Redesigning a minibinder for a Sulfitobacter GNAT family protein

The target was a GNAT family protein from an unclassified Sulfitobacter, possibly a single domain of it: MTRSDPIPELARKGLRLRAPIQADIATRKALGRVPEITQMFGIPLGEPKPISTAEAESWFATLSSQPFAWVIEEQGALIGEIRLQSHVSADRRADMFISILDQKKLGQGIGPHAIHLLMRHAFEAMRLHRIAVRVLASNTRAIVACRKVGFVEEGRERQSSKVGQVWQDDVIMGLLNTEYVGSAV

The starting design was this 71-residue minibinder: SPVLDRLFPSPESTERIVAILRRLADRGNDDAASYLEVVEMFRDGRISRRALFYALEQFGVPLLQRLLAQQ

Computed backbone of the complex, before any changes:
């Protein structure tokens, strides 16, 4: 798997999935680390914390090295990231990861929209058969977002994640090519 | 992440990483302090391995590798 293949820009109604660019480093730094966001991924952060320039540059290098990774852009600004990981070409499957990085953009329908753009690419252009996602059971927003796109809950890993003093389940969701209803629009 | 899997194969490796990052943070390295916070949460059983990897990727893996390479 190589980054040398062009990564398609996916766009609809003011939302773009695009390759990372150098200008994203400054925006990533400005967004920092936000407790409401990190808790969705099982990290109990007590207060907002900054990100240094070196950390933002390192984040950019990390994301840029991945073969199926996009910045989520709204109105010219980085607001999140979305990726396909654990791609198994022989099985035509991958796992999805999405993180909204701008707290002000939570709860505005951006998650389902970005997921939909990626699923169209994964199923129609990459001809994948299956996409899976793993979500903390407490991350209701992510679970609902995936359901809106057509993901089906396939099971739970009971008490598989500890967040502070609380054990939480991980919900496993999947979407098959035959179940994906592309945007009729 | 293959790199992160190789960095954290065992509790002993985690303790070594904590020791390195703590030394750097004690000497004023704020980036090391950032990584140390999440690695200690993982070492202490307060976050999952998946949460650790998410956090480390948010700070970036190349910087972590450079910090760990400092002797």
């Amino acid at each position: 798997m190589t980054r040398s293949d062009p990564i398609p820009e996916l766009a609809r109604k003011g939302l773009r999935l695009r390759a990372p660019i150098q200008a994203d480093i400054a925006t990533r730094k400005a967004l920092g680390r936000v407790p409401e966001i990190t808790q969705m991924f099982g990290i109990p952060l007590g207060e907002p914390k900054p990100i240094s320039t070196a950390e933002a540059e390192s984040w950019f290098a990390t994301l840029s090295s991945q073969p199926f990774a996009w910045v989520i852009e709204e109105q010219g600004a980085l607001i999140g990231e979305i990726r396909l990981q654990s791609h198994v070409s022989a099985d035509r499957r991958a796992d999805m990861f999405i993180s909204i990085l701008d707290q002000k953009k939570l709860g505005q329908g951006i998650g389902p929209h970005a997921i939909h753009l990626l699923m169209r690419h994964a199923f129609e252009a990459m001809r994948l058969h299956r996409i899976a996602v793993r979500v903390l059971a407490s991350n209701t927003r992510a679970i609902v977002a995936c359901r809106k796109v057509g993901f089906v809950e396939e099971g739970r890993e009971r008490q598989s994640s500890k967040v502070g003093q609380v054990w939480q389940d991980d919900v496993i969701m999947g979407l098959l090519n035959t179940e994906y209803v592309g945007s009729a629009v | 992440s293959p790199v992160l899997d190789r960095l954290f194969p065992s509790p002993e490796s985690t303790e070594r990483i904590v020791a390195i990052l703590r030394r750097l943070a004690d000497r004023g390295n704020d980036d090391a302090a950032s990584y140390l916070e999440v690695v200690e949460m993982f070492r202490d059983g307060r976050i999952s391995r998946r949460a650790l990897f998410y956090a480390l990727e948010q700070f970036g893996v190349p910087l972590l590798q450079r910090l760990l390479a400092q002797q």

All structures and binding changes described here were computed, and none was measured in the lab.

The first design carried Asp31Glu+Tyr54Trp, and by the model's reckoning it was a stronger binder than the start. In the binder's third helix, Glu31 kept the hydrogen bond that aspartate had made to target Ser52 and extended its packing from target Glu55 to Ser52 and Ala54. In the fourth helix, Tyr54 had lain against target Phe41, Ile43 and Phe97. The larger tryptophan also reached target Ile37 and Thr38 and hydrogen-bonded to Ser99, while binder Ile47, Ala51 and Ala55 settled against target Ile43. Fuller packing at either site could have explained the gain. Both replacements were carried forward.

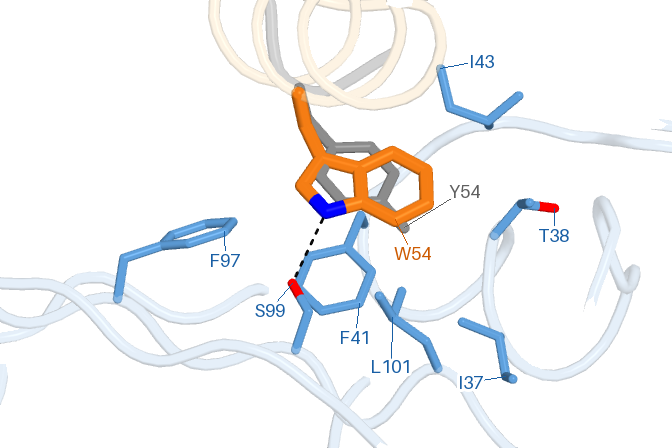
Tyr54Trp, with the old side chain in gray, the new one in orange and target residues, including Phe41, Ile43, Phe97 and Ser99, in blue. These views use one predicted model apiece and draw its polar contacts as dashes; some don't hold up in repeat predictions, and the text doesn't count them.

For Arg50Phe, the predicted outcome was a loss of affinity against the best design so far. Arg50, in the fourth helix, had formed a salt bridge with target Asp170 and a hydrogen bond with Ser161, and had packed against Arg134 despite their like charges. Phenylalanine gave these up and only grazed target Phe41 and Phe97. A new backbone hydrogen bond from binder Gly45 to target Lys162 apparently did not compensate, and the arginine stayed.

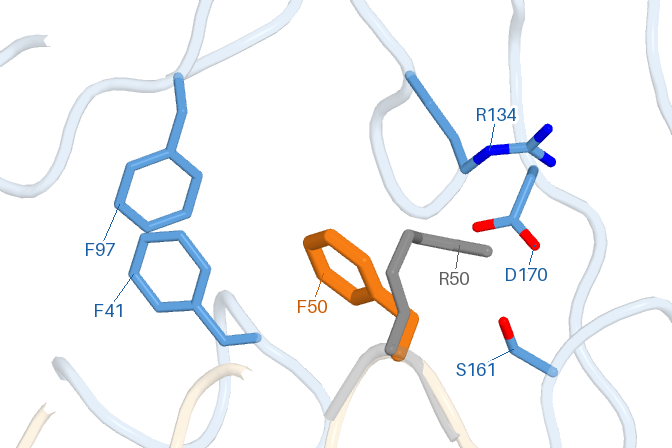
Arg50Phe near target Phe41, Phe97, Arg134, Ser161 and Asp170.

Following Ala55Ile+Glu57Ile, predicted binding was sharply reduced. In the fourth helix, Ala55 had rested on target Ile43, and Glu57 had packed on target Thr62 and paired with Arg83. The model could not place the variant reliably. Crowding at position 55 and loss of the salt bridge were both plausible causes, and neither replacement was kept.

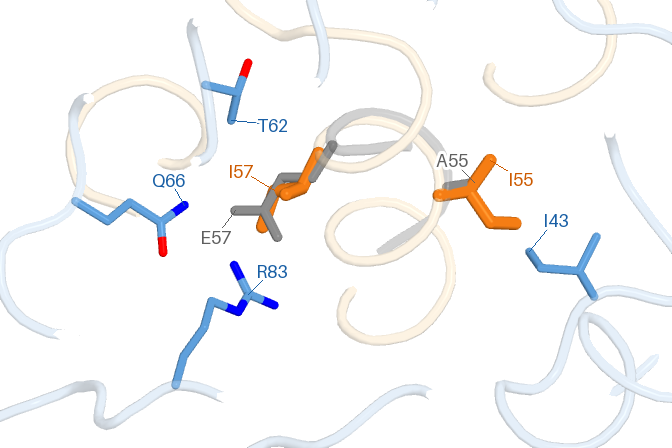
Ala55Ile+Glu57Ile laid onto the earlier design's pose, with target Ile43, Thr62 and Arg83.

The Gly45His+Val61Ile variant was predicted to bind more strongly than the best design so far. Position 45, in the loop before the fourth helix, only brushed target Lys162 and Gly164 with either residue. In the fifth helix, Ile61 retained valine's backbone hydrogen bond to target Thr62 and also packed against it, presumably using its extra carbon. That was the visible change, but the histidine could have contributed too. Both were carried forward.

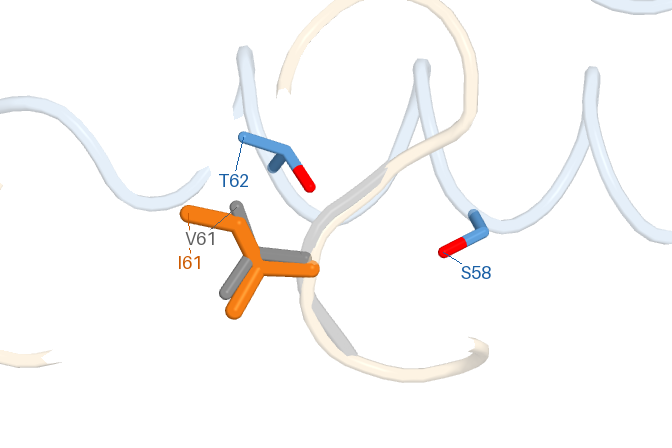
Val61Ile beside target Ser58 and Thr62.

Per the model, Ser48Leu greatly lowered affinity for the target. Ser48, in the same binder loop, had packed against target Ser161. With leucine there was no dependable pose to inspect, but a bulky nonpolar side chain may not have fitted where the small serine lay. The replacement was dropped.

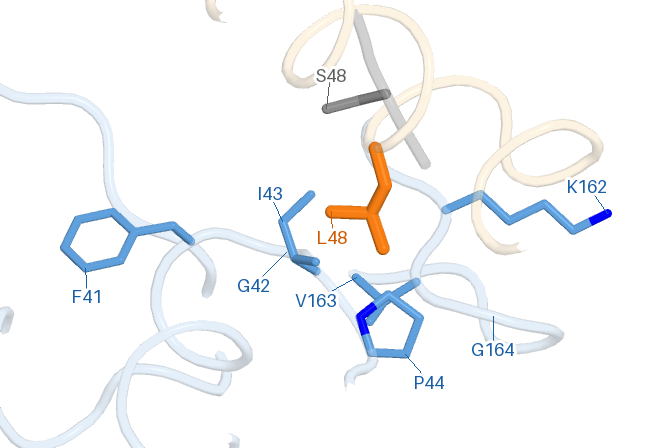
Ser48Leu laid onto the earlier design's pose, near target Gly42, Ile43, Lys162 and Val163.

With Glu31Leu+Ala51Met, predicted affinity was greatly diminished versus the best design so far, and the variant's position on the target was uncertain. Leucine could not supply Glu31's side-chain hydrogen bond to target Ser52. Ala51, in the fourth helix, had sat against target Gly42 and Ile43, where methionine may have lacked room. Either could have been responsible, and both were discarded.

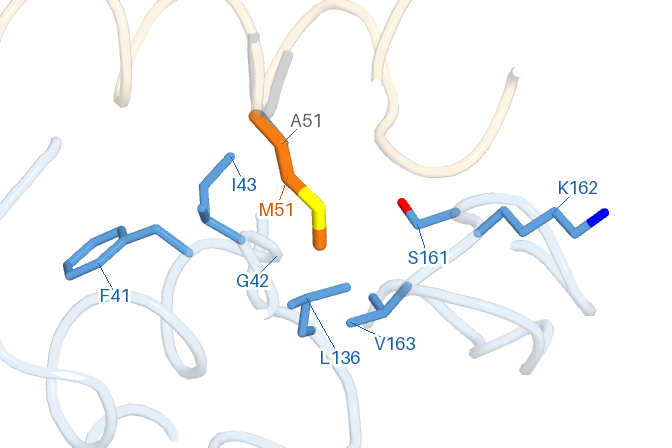
Ala51Met laid onto the earlier design's pose, near target Phe41, Gly42 and Ile43.

By the model's reckoning, the Glu31Thr variant was a much weaker binder than the best design so far. Threonine still hydrogen-bonded to target Ser52 but lost glutamate's packing on Ser52, Ala54 and Glu55. Farther away, binder Ala51 and Ala55 left target Ile43, and Trp54 lost its bond to target Ser99. The hydrogen bond alone thus seemed insufficient, with glutamate's length perhaps helping to seat the whole binder. Glu31 stayed.

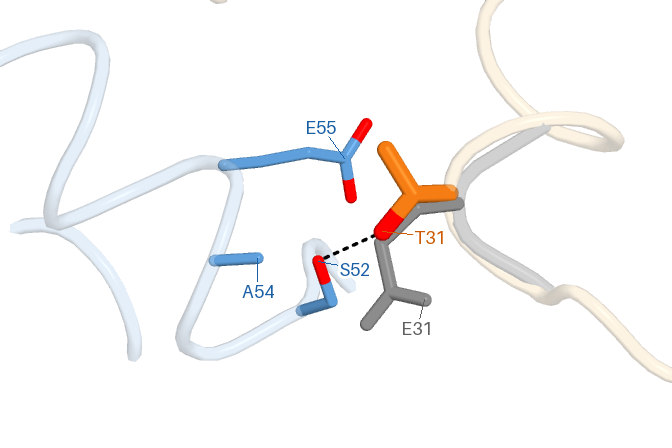
Glu31Thr beside target Ser52, Ala54 and Glu55.

For Ile47Val+Leu63Lys, the prediction was a large loss of affinity. The binder's loop residue Ile47 had packed on target Ile43 and Pro44. Leu63, in the fifth helix, had covered target Ala54, Glu55 and Ser58, with a backbone hydrogen bond to that serine. No reliable complex emerged. Shortening one nonpolar side chain and putting a charge in place of the other might each have weakened packing, so the cause remained open. Neither was kept.

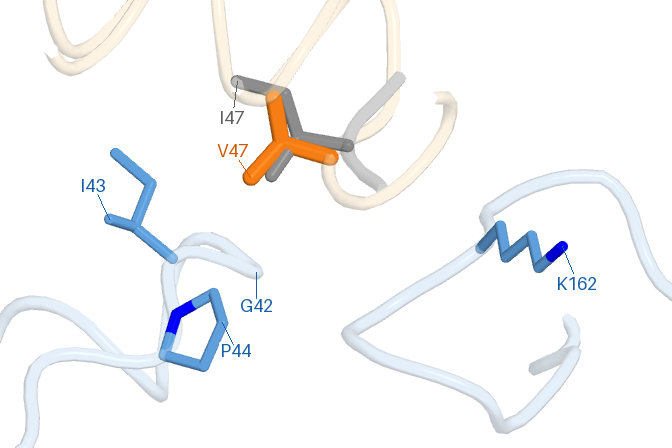
Ile47Val near target Gly42, Ile43 and Pro44.

Following His45Tyr+Leu63Asp, modelled binding was strongly reduced, again without a trustworthy pose. His45 had made only glancing contact with target Lys162 and Gly164. Aspartate at 63 would have replaced leucine's nonpolar surface with a negative charge near target Glu55. That looked the likelier problem, although the tyrosine could not be excluded. Both were set aside.

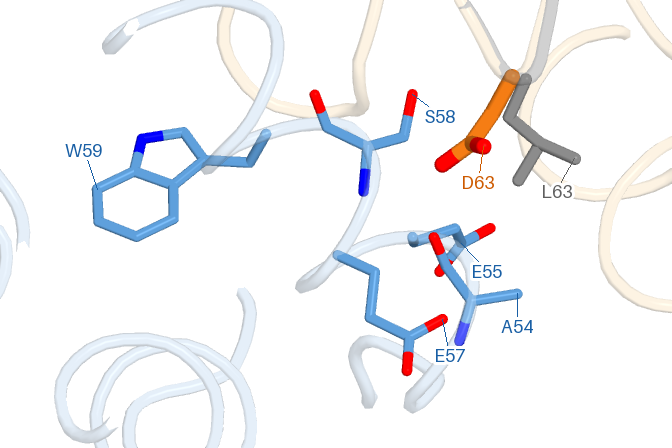
Leu63Asp laid onto the earlier design's pose, with target Ala54, Glu55 and Ser58.

The Glu31Asp+Tyr35Asp variant was expected to bind far less strongly than the best design so far. Asp31 kept the bond to target Ser52 but packed only on Glu55. Tyr35, also in the third helix, had scarcely met target Ser58. Both aspartates now lay close to target Glu55, suggesting charge repulsion. Binder Ser34 gained a hydrogen bond to target Arg33, but Gly60 and Ile61 lost their hold on target Ser58 and Thr62. The pair was dropped.

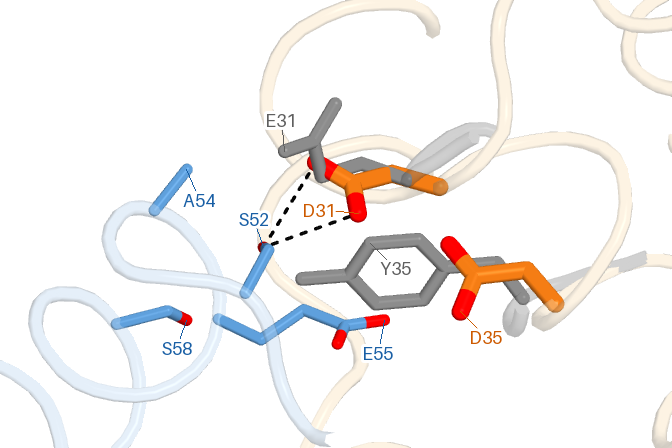
Glu31Asp+Tyr35Asp near target Ser52, Glu55 and Ser58.

Per the model, Ile61Gln lowered affinity steeply. Isoleucine's packing and backbone hydrogen bond to target Thr62 gave way to faint contact with Ser58 and Thr62. Binder Trp54 also lost its bond to target Ser99, though His45 gained a backbone bond to target Lys162. A branched nonpolar side chain seemed to hold the fifth helix in place better than a flexible polar one, and Ile61 stayed.

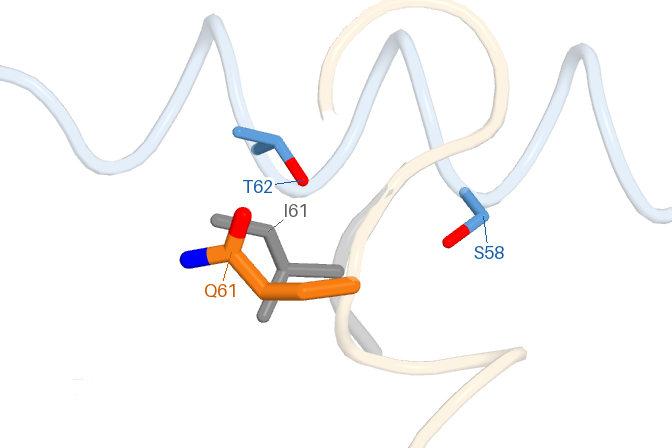
Ile61Gln beside target Ser58 and Thr62.

With Glu31Pro+Arg50Glu, predicted affinity fell far below that of the best design so far, and no convincing pose was found. Proline could not make Glu31's side-chain bond to target Ser52 and might have disturbed the third helix. Glutamate at 50 reversed the charge that had paired with target Asp170, even if target Arg134 offered a possible partner. Their effects could not be separated, and neither was retained.

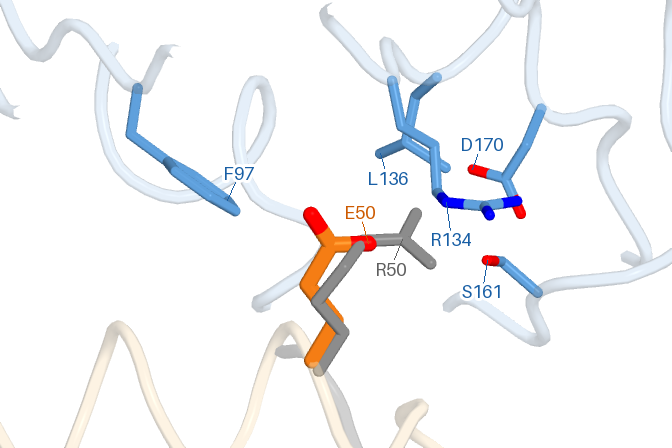
Arg50Glu laid onto the earlier design's pose, with target Arg134, Ser161 and Asp170.

By the model's reckoning, Gln58Ser made a much weaker binder. From the fourth helix, Gln58 had hydrogen-bonded to both Arg28 and Glu81 of the target, as suits an amide that can accept and donate. Serine kept only the bond to Arg28, probably being too short to span the pair. Binder Trp54 also lost its bond to target Ser99, and Phe59 its packing on target Glu55. The glutamine stayed.

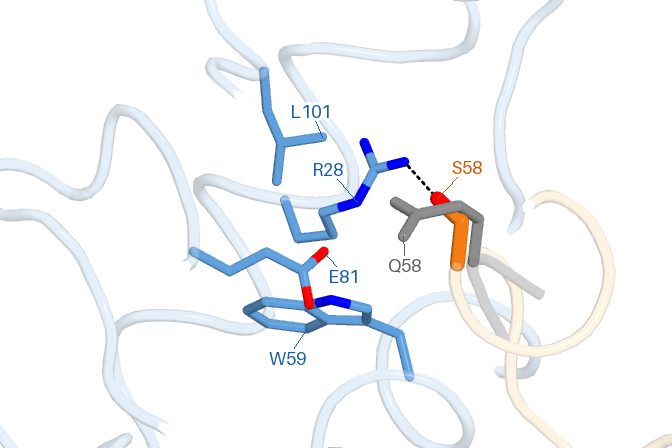
Gln58Ser near target Arg28, Trp59 and Glu81.

For Glu37Arg+Arg46Lys, the predicted outcome was a severe loss of affinity, with no reliable placement. Glu37, in the third helix, had formed salt bridges with target Arg33 and Lys49, which an arginine would be expected to repel. The binder's loop residue Arg46 had bonded to target Gly164 backbone to backbone, as lysine could in principle also do. The charge reversal was therefore the more plausible cause, though it was not tested alone. Both were dropped.

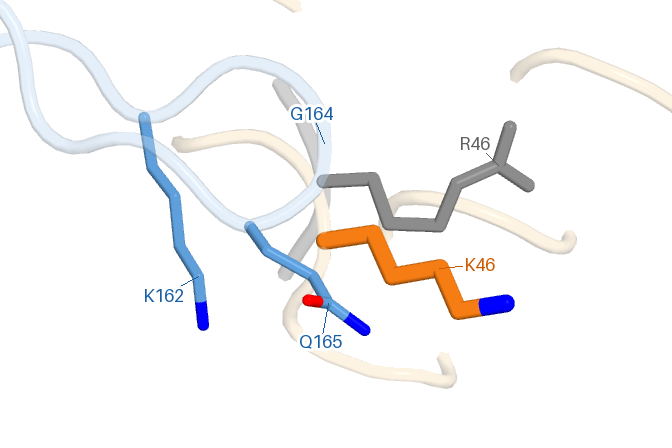
Arg46Lys near target Lys162, Gly164 and Gln165.

Following Glu31Tyr+Phe59Lys, computed binding was greatly reduced, and the pose was too uncertain to interpret. Phe59, in the fourth helix, had packed on target Arg33 and Glu55. Lysine removed that flat aromatic surface and would have brought a positive charge near the arginine, while tyrosine displaced the glutamate that had fitted against target Ser52. Either might have mattered, and neither was kept.

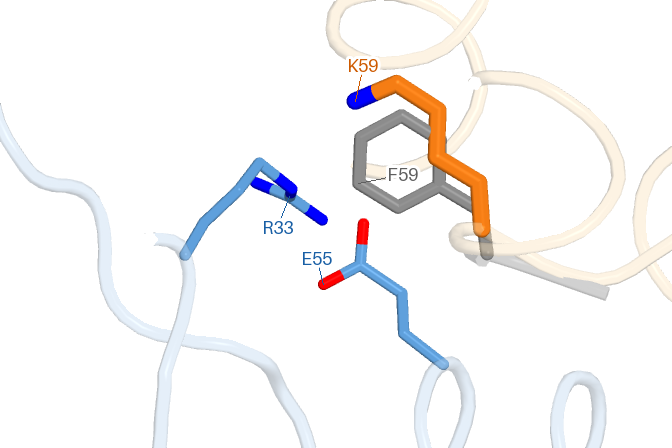
Phe59Lys beside target Arg33 and Glu55.

The Glu31Tyr+Ala55Met variant was predicted to bind much less strongly than the best design so far. Tyr31 packed on target Ser52, Ala54 and Glu55 but lacked glutamate's hydrogen bond. Met55 reached beyond target Ile43 to Arg33 and Thr38, while binder Ile47 lost contact with Ile43. The added packing may have come at the cost of a good fit, though the contacts did not readily explain so large a fall. Both were discarded.

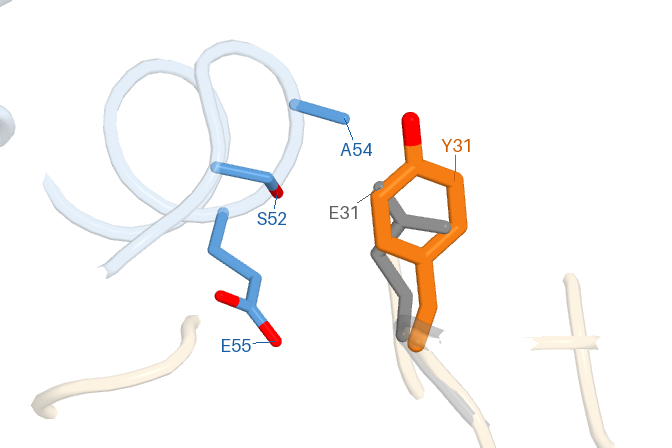
Glu31Tyr beside target Ser52, Ala54 and Glu55.

Per the model, Trp54Tyr lowered affinity for the target. Tyrosine packed on target Phe41, Ile43 and Phe97 but lacked tryptophan's contact with Thr38 and hydrogen bond to Ser99. Binder Ile47, Ala51 and Ala55 also came away from target Ile43. This reversion isolated one of the first design's replacements and suggested that tryptophan helped in its own right, partly through its neighbours. Trp54 stayed.

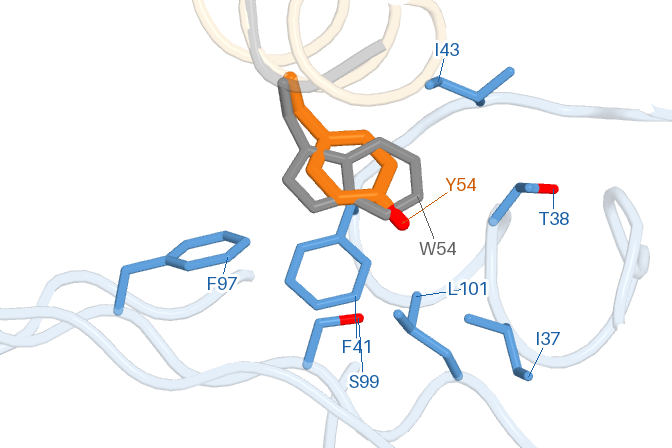
Trp54Tyr among target Thr38, Phe41, Ile43, Phe97 and Ser99.

With Ser34Asp, predicted affinity improved over the best design so far. In the third helix, Ser34 had hydrogen-bonded to target Glu55. Aspartate instead packed against that residue and formed a salt bridge with target Arg33. The new attraction apparently outweighed the like charge of Glu55 nearby, and the replacement was kept.

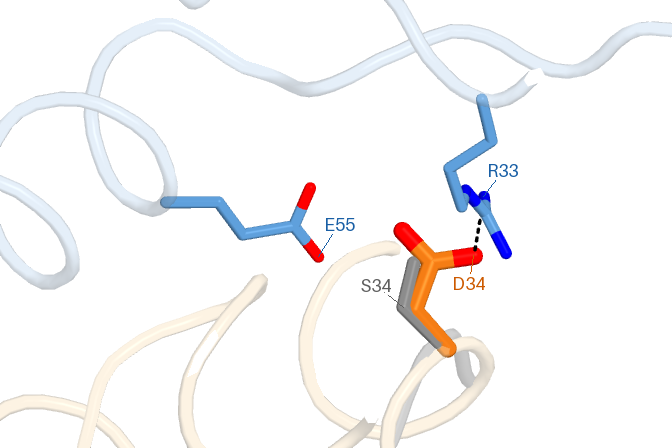
Ser34Asp beside target Arg33 and Glu55.

The best design overall carried Asp31Glu+Ser34Asp+Gly45His+Tyr54Trp+Val61Ile. It had a confidently modelled interface and was predicted to bind far better than the start.

Its sequence was: SPVLDRLFPSPESTERIVAILRRLADRGNDEAADYLEVVEMFRDHRISRRALFWALEQFGIPLLQRLLAQQ

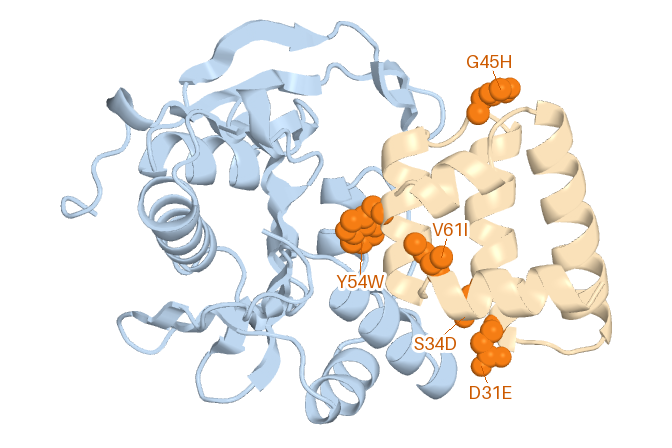
The final complex, with the target in pale blue, the binder in pale orange and side chains that differ from the start as orange spheres.

Taken together, the predictions favored tryptophan at binder position 54, filling the nonpolar patch around target Phe41, Ile43 and Phe97 and bonding to Ser99. They favored polar side chains with the right reach and charge: Glu31 for target Ser52, Asp34 for target Arg33, Arg50 for target Asp170, and Gln58 between target Arg28 and Glu81. They also favored a small Ser48 against target Ser161 and a nonpolar Ile61 against target Thr62.

On less direct evidence, from paired replacements, the predictions favored keeping binder Glu37 and Glu57 for their salt bridges, Ala51 and Ala55 small, and Ile47, Phe59 and Leu63 nonpolar. The changes they suggested avoiding were bulk at close-fitting positions, shortening of the side chains at 31 and 58, reversal of paired charges, and added negative charge near target Glu55 without a positive partner in reach.